Student: The target is a Dabb family protein from a Phycisphaeraceae bacterium: MLRILCASTLAACAIGLAGCSTCPSSQTAPAPRPALISHIVLISLHDTGDIPSLIADSDRLLPFIPGVVAYAAGQHIDTGRPSVLTDYHVGLYIGFASVQDYAVYVDHPNHVELVETWRPRIASLRVWDVLDETP

The starting nanobody is: QVQLQESGGGLVQAGGSLRLSCTYSGQGFILIPMGWFRQAPGKERETVATIGPTGVRIQYADAVKGRFTISRDNAKDTVYLEMNSLKPEDTAVYYCASDWNPLNPDKPSNWGQGTQVTVSS

Folding the sequences together gives this model.
Amino acid sequence: MLRILCASTLAACAIGLAGCSTCPSSQTAPAPRPALISHIVLISLHDTGDIPSLIADSDRLLPFIPGVVAYAAGQHIDTGRPSVLTDYHVGLYIGFASVQDYAVYVDHPNHVELVETWRPRIASLRVWDVLDETP
Amino acid sequence: QVQLQESGGGLVQAGGSLRLSCTYSGQGFILIPMGWFRQAPGKERETVATIGPTGVRIQYADAVKGRFTISRDNAKDTVYLEMNSLKPEDTAVYYCASDWNPLNPDKPSNWGQGTQVTVSS
């Protein structure tokens, strides 16, 4: 079932499909690509009481680094699926449009501050870098 | 398979200069922090200088500040150490190294074989 969603003004009702997707609605447009390079970090802390503080520091520092085009941070969630690993506390997602932006991120003072502040409190850190090959 | 190969070591008189080079063989040099380390006989290996991937973030050991310059050429996958005003206490094997684990900043993942620098008085 497709729904057509039109944004219309009172004055534009006579134009028919003005300002809308004249456009098949609810059609399955693909989800947008978040980034060319997805940098994914899974973190375990020595003290799980520190989870809110890590997320708060990450939120304050990382999304404002030039060249970061997508960002998320949050804790592990139990979705009930047995294939989901449970051996981490916090996940960070940082997306870049280029390798050059990733290099800038590595050197950026905000990233350095986060790493140096949290290094003694991190028990383990695992990193995945994924290249978007979506056509 | 990352490989690091140093060159440019040798024997030099005090007050002299040397330029060390290190070529990086592998992918991703543009993302990789690089460093120079040294080990004198009977001493622990110590950091000399480090440089971030963009070349903007540079650090030096106090003993070499103002005399040594680290640089990188990302087009040639090469890092350099320009050593000026050399002193006998700079005598050591100099190692190029790459890739720090963020949880262990004193232990880079990859090392070269080293190049001997000997400064005679």

Tutor: All structures and binding effects here are computed predictions, not experimental measurements.

Student: True or false: L103D in the binder's CDR3, numbering sequentially along the chain, changes binding very little.

Tutor: False; predicted binding deteriorates sharply. Leu103 rests against the target's Ile122 and Ser124, and with aspartate no reliable complex emerges. A charge probably suits this partly nonpolar patch poorly.

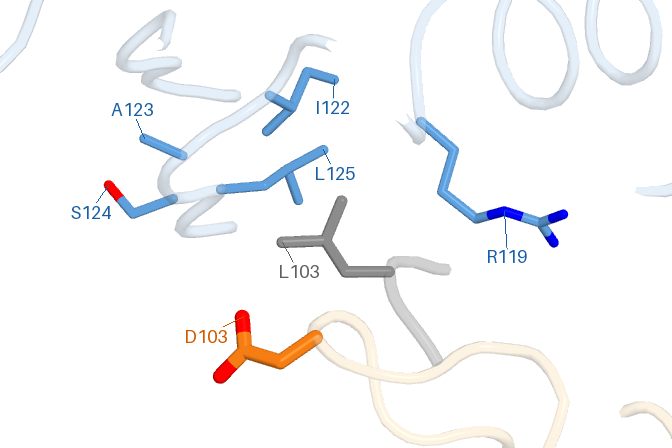
L103D near target Ile122 and Ser124, with the old side chain gray, the new one orange and target residues blue. These views use one predicted model apiece and draw its polar contacts as dashes; a bond that most other predictions lack is treated as absent in the text.

Student: How's binding affected by R57K in CDR2?

Tutor: Hardly at all, in the prediction. Lysine keeps arginine's contact with target Val112 and its salt bridge to Glu116, though binder Pro53 loses contact with target Asp107. The starting design remains the baseline.

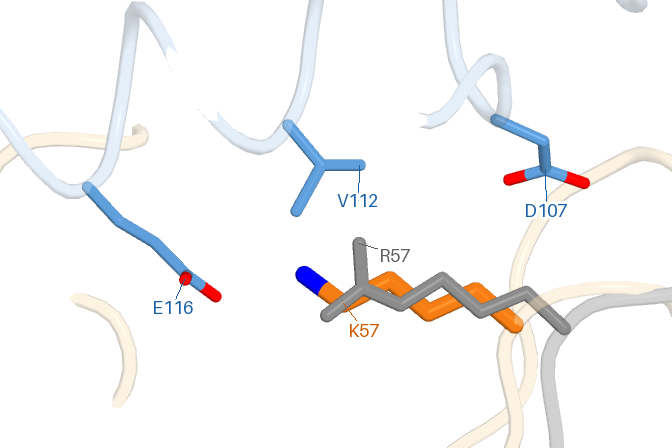
R57K near target Val112 and Glu116.

Student: Is L103F a neutral change?

Tutor: No, it's predicted to be very detrimental. Leucine's contacts give way to an uncertain binding arrangement. Phenylalanine is hydrophobic too, so shape seems to matter.

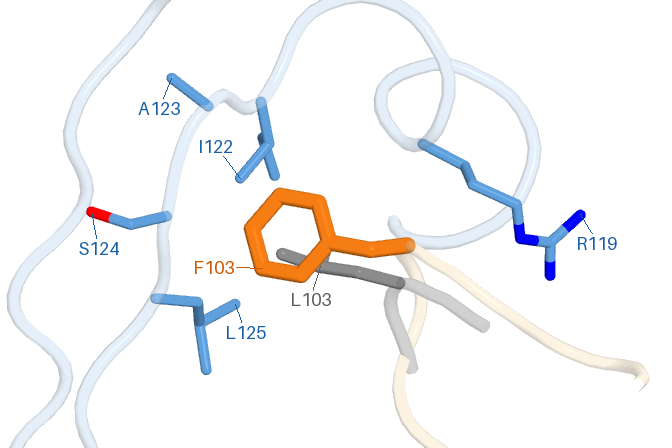
L103F near target Ile122 and Ser124.

Student: Does L103N help or hurt?

Tutor: It hurts modelled binding badly, again leaving no dependable complex. Asparagine is roughly leucine's size and uncharged, suggesting that polarity is unwelcome beside target Ile122.

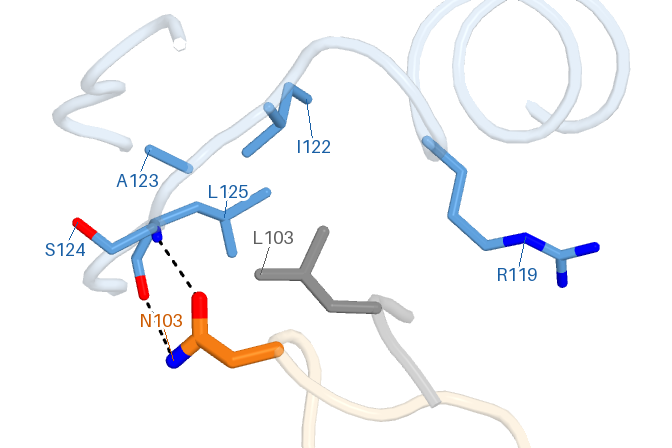
L103N near target Ile122 and Ser124.

Student: True or false: P102W in CDR3 makes little difference.

Tutor: True, as predicted. Tryptophan keeps the backbone hydrogen bond to target Arg119 and adds packing against Val115, Ile122 and Leu125. Binder Leu103 loses target Ser124, however, perhaps offsetting the gain. Proline stays.

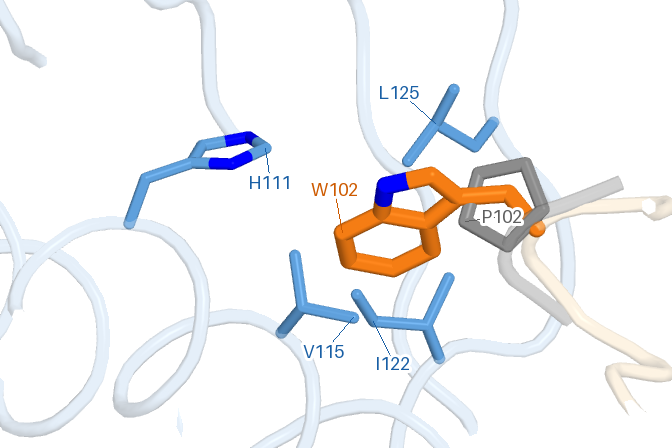
P102W near target Val115, Ile122 and Leu125.

Student: How's binding affected by V56A in CDR2?

Tutor: Positively, in the prediction, so Ala56 joins the baseline. Both valine and alanine only graze target Asp107, and the contacts don't explain the gain.

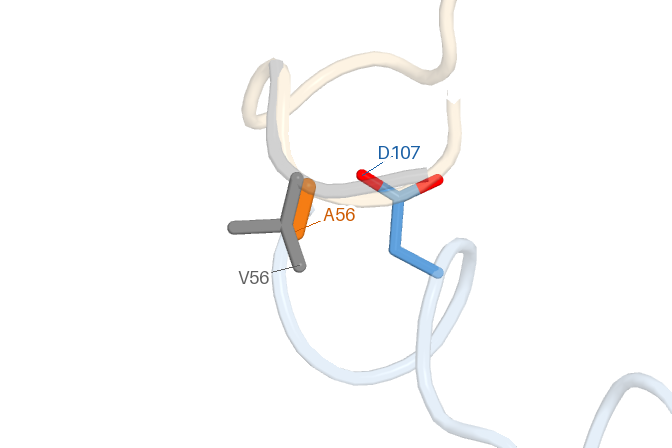
V56A near target Asp107.

Student: Is T54K, in the same loop, neutral?

Tutor: No, expected binding falls steeply. Thr54 lies against the target helix at Ala103, Val104 and Asp107, hydrogen-bonding to Asp107 through both backbone and side chain. Lysine yields no convincing complex; despite its complementary charge, it is probably too long.

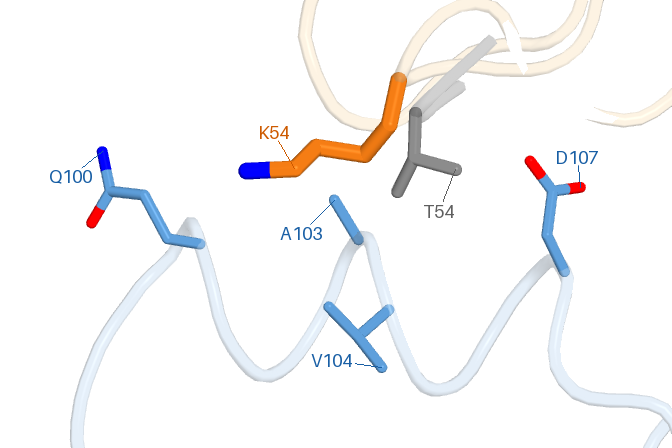
T54K near target Ala103, Val104 and Asp107.

Student: Does I30E in CDR1 help or hurt?

Tutor: It hurts predicted binding. Glutamate touches target Val99 as isoleucine does, but a carboxylate is presumably a poorer partner for that nonpolar side chain.

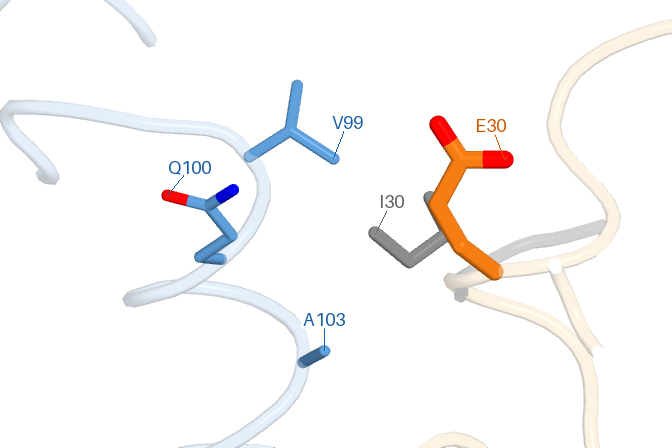
I30E near target Val99.

Student: True or false: P53S in CDR2 changes binding very little.

Tutor: False; computed binding deteriorates greatly. Proline packs against target Ala103, Val106 and Asp107. Serine trades that for hydrogen bonds to Asp107 and the Ala103 backbone, which apparently cannot repay the lost packing.

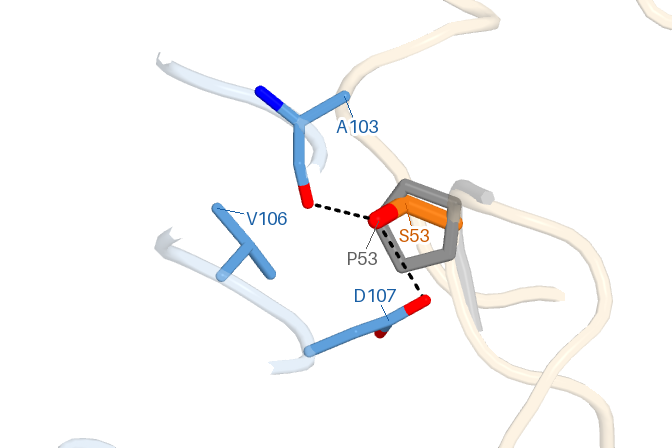
P53S near target Ala103, Val106 and Asp107.

Student: How's binding affected by I30L?

Tutor: It isn't, really, in the model. Leucine preserves the nonpolar contact with target Val99, and the baseline keeps isoleucine.

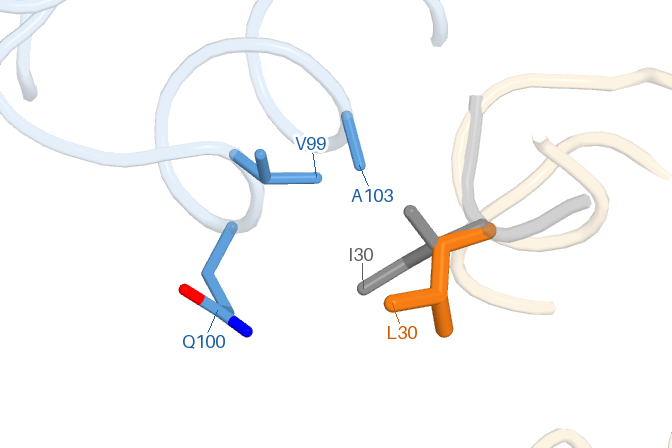
I30L near target Val99.

Student: Is L103V a neutral replacement?

Tutor: No, it's predicted to be detrimental. In this baseline Leu103 touches target Arg119, Ile122 and Ser124. Valine loses Ser124, probably because it is shorter.

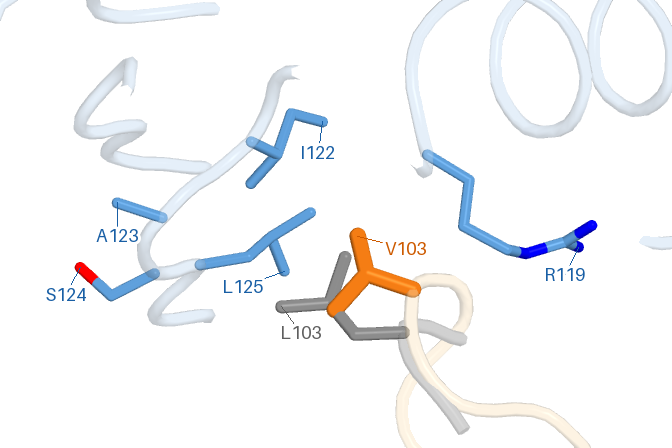
L103V near target Arg119, Ile122 and Ser124.

Student: Does combining L31I in CDR1 with P53I help or hurt?

Tutor: It hurts predicted binding severely. Binder Leu31 sits against target Val99, Tyr102 and Ala103, with binder Pro53 farther along that helix. The two isoleucines leave the nanobody without a reliable placement. Their branching may fit poorly, but this step cannot separate their effects.

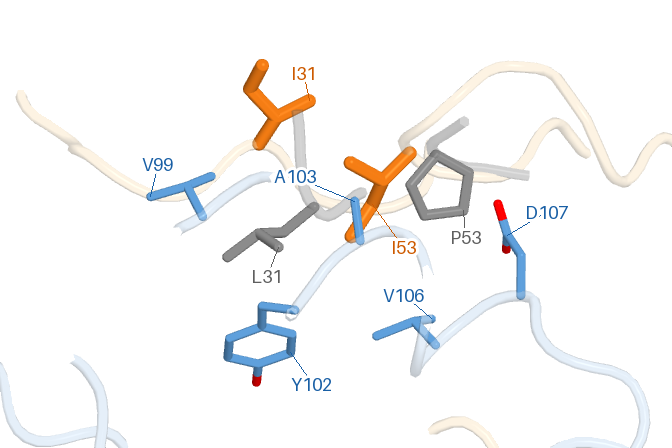
L31I and P53I near target Val99, Tyr102, Ala103 and Val106.

Student: True or false: P53T with R57L changes binding very little.

Tutor: False; predicted binding improves, and both enter the baseline. Thr53 makes the same hydrogen bonds as serine while retaining proline's packing against target Ala103 and Val106, plausibly through its methyl group. Leu57 gives up target Val112 and the Glu116 salt bridge to lie against Asp107, and binder Ile30 gains target Ala103. Neither replacement can be credited alone.

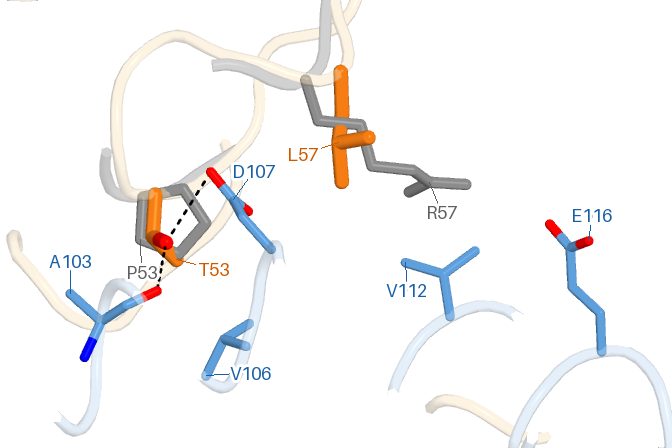
P53T and R57L near target Ala103, Val106, Asp107 and Glu116.

Student: How's binding affected by L103V on this new baseline?

Tutor: Negatively again, by prediction. Valine keeps target Ile122 but loses both Arg119 and Ser124. A new contact between binder Pro102 and target Val115 apparently doesn't compensate.

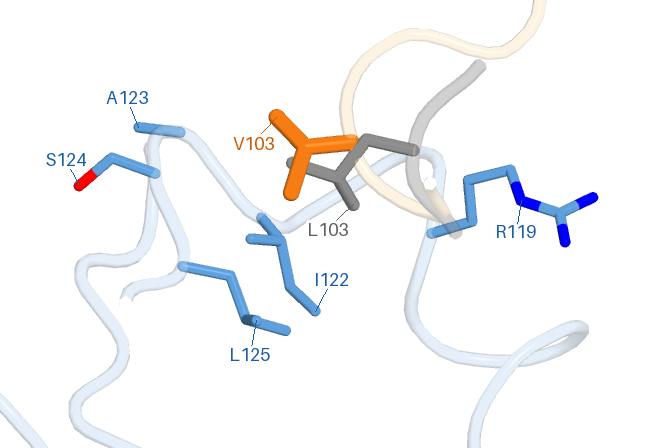
L103V near target Arg119, Ile122 and Ser124.

Student: Is G52E in CDR2, together with L103I, neutral?

Tutor: No, the pair is modelled as strongly detrimental. Gly52 only brushes target Asp107, whereas glutamate puts a like charge beside it, and Ile103 loses target Arg119. Elsewhere, binder Ala56 gains a backbone hydrogen bond to target Asp107, binder Leu57 shifts from Asp107 to target Val112, and binder Ile30 loses target Val99. Either replacement could be responsible.

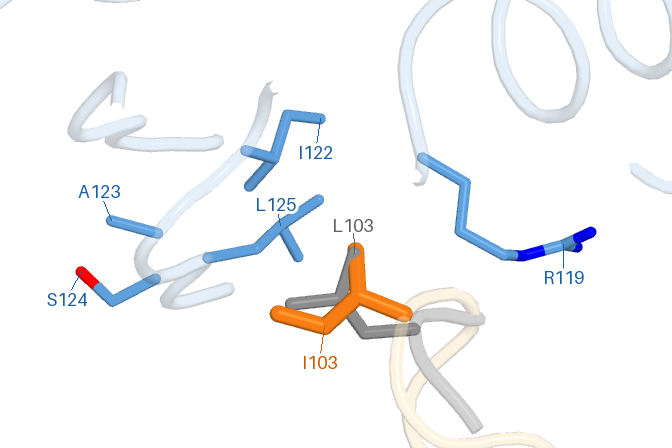
L103I near target Arg119, Ile122 and Ser124.

Student: Does G52E alone help or hurt?

Tutor: It hurts predicted binding greatly, so it could account for the previous step, leaving isoleucine's effect uncertain. Repulsion from target Asp107 is the likely cause. Binder Leu57 loses its contact with that aspartate, and new backbone hydrogen bonds to it from binder Gly55 and Ala56 bring no rescue.

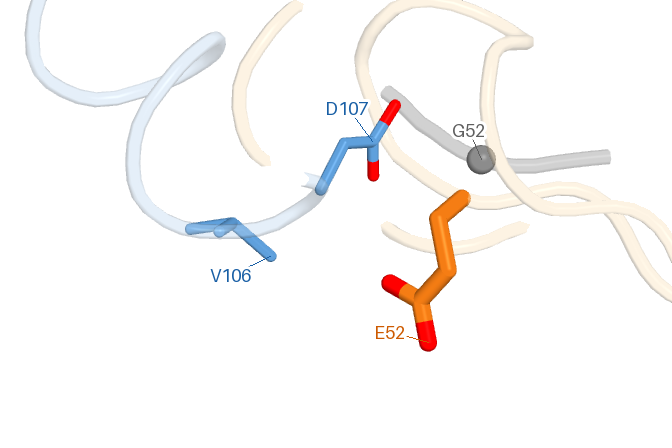
G52E near target Val106 and Asp107.

Student: True or false: L103Y changes binding very little.

Tutor: False; expected binding deteriorates. Tyrosine keeps target Arg119 and Ile122 and reaches Val115 and Leu125, but loses Ser124. Binder Leu57 and Pro102 also gain target Val112 and Val115, respectively. Leucine's fit seems to matter more than extra contact.

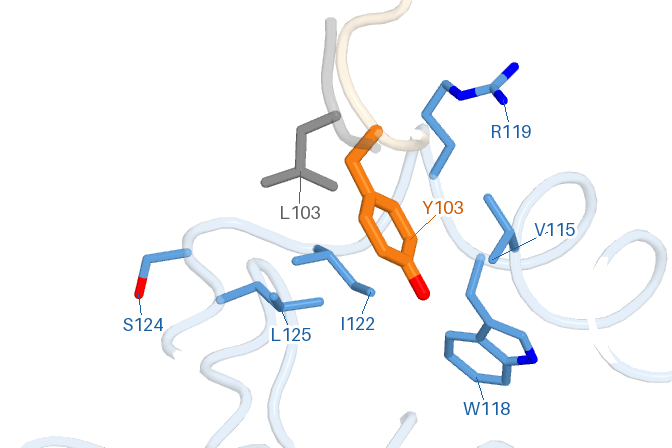
L103Y near target Val115, Arg119, Ile122 and Leu125.

Student: How's binding affected by G28Y in CDR1?

Tutor: Positively, in the prediction, and Tyr28 is kept. Glycine has no consistent contact, while tyrosine settles against target Val99 as binder Ile30 leaves it. The ring probably covers that nonpolar spot better.

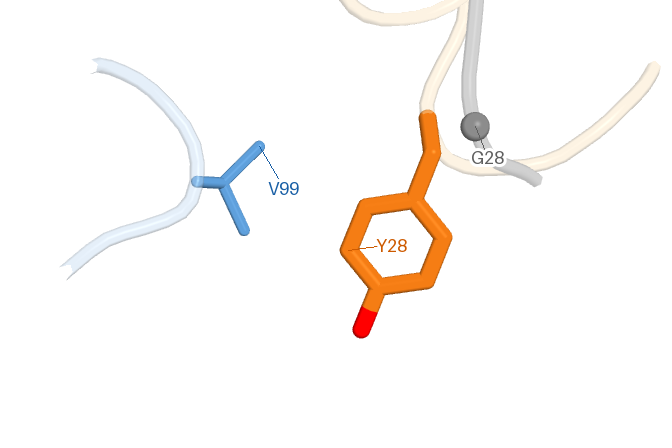
G28Y near target Val99.

Student: Which design is best overall?

Tutor: The one carrying G28Y, P53T, V56A and R57L, predicted to bind far better than the start, with a confidently modelled interface: QVQLQESGGGLVQAGGSLRLSCTYSGQYFILIPMGWFRQAPGKERETVATIGTTGALIQYADAVKGRFTISRDNAKDTVYLEMNSLKPEDTAVYYCASDWNPLNPDKPSNWGQGTQVTVSS

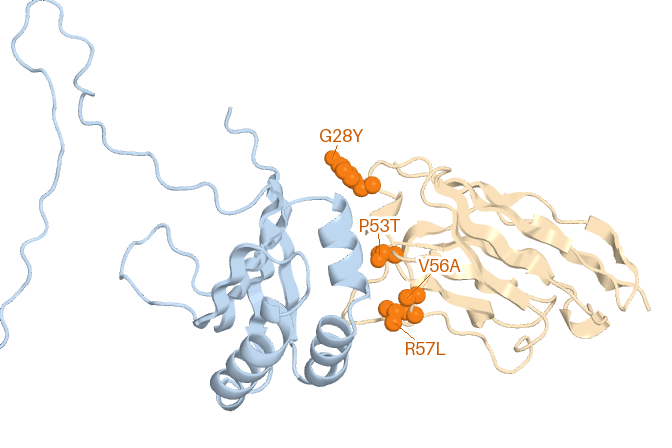
The final complex, with the target pale blue, the binder pale orange and side chains differing from the start as orange spheres.

Student: What does this target want from a binder?

Tutor: Along the target helix from Val99 to Asp107, the predictions favor nonpolar packing beside close hydrogen bonds. In CDR1, aromatic Tyr28 and aliphatic Ile30 and Leu31 cover target Val99, Gln100, Tyr102 and Ala103. In CDR2, Thr53 and Thr54 both pack against the helix and hydrogen-bond to target Asp107. Small residues suit binder positions 52 and 56, and leucine serves at 57 without a salt bridge, at least alongside Thr53.

In CDR3, they favor Leu103 against target Arg119, Ile122 and Ser124, with binder Pro105 and the backbone of Pro102 also engaging that arginine. They disfavor polar, aromatic or shorter side chains at binder position 103, glutamate at 30 or 52, serine at 53 and lysine at 54.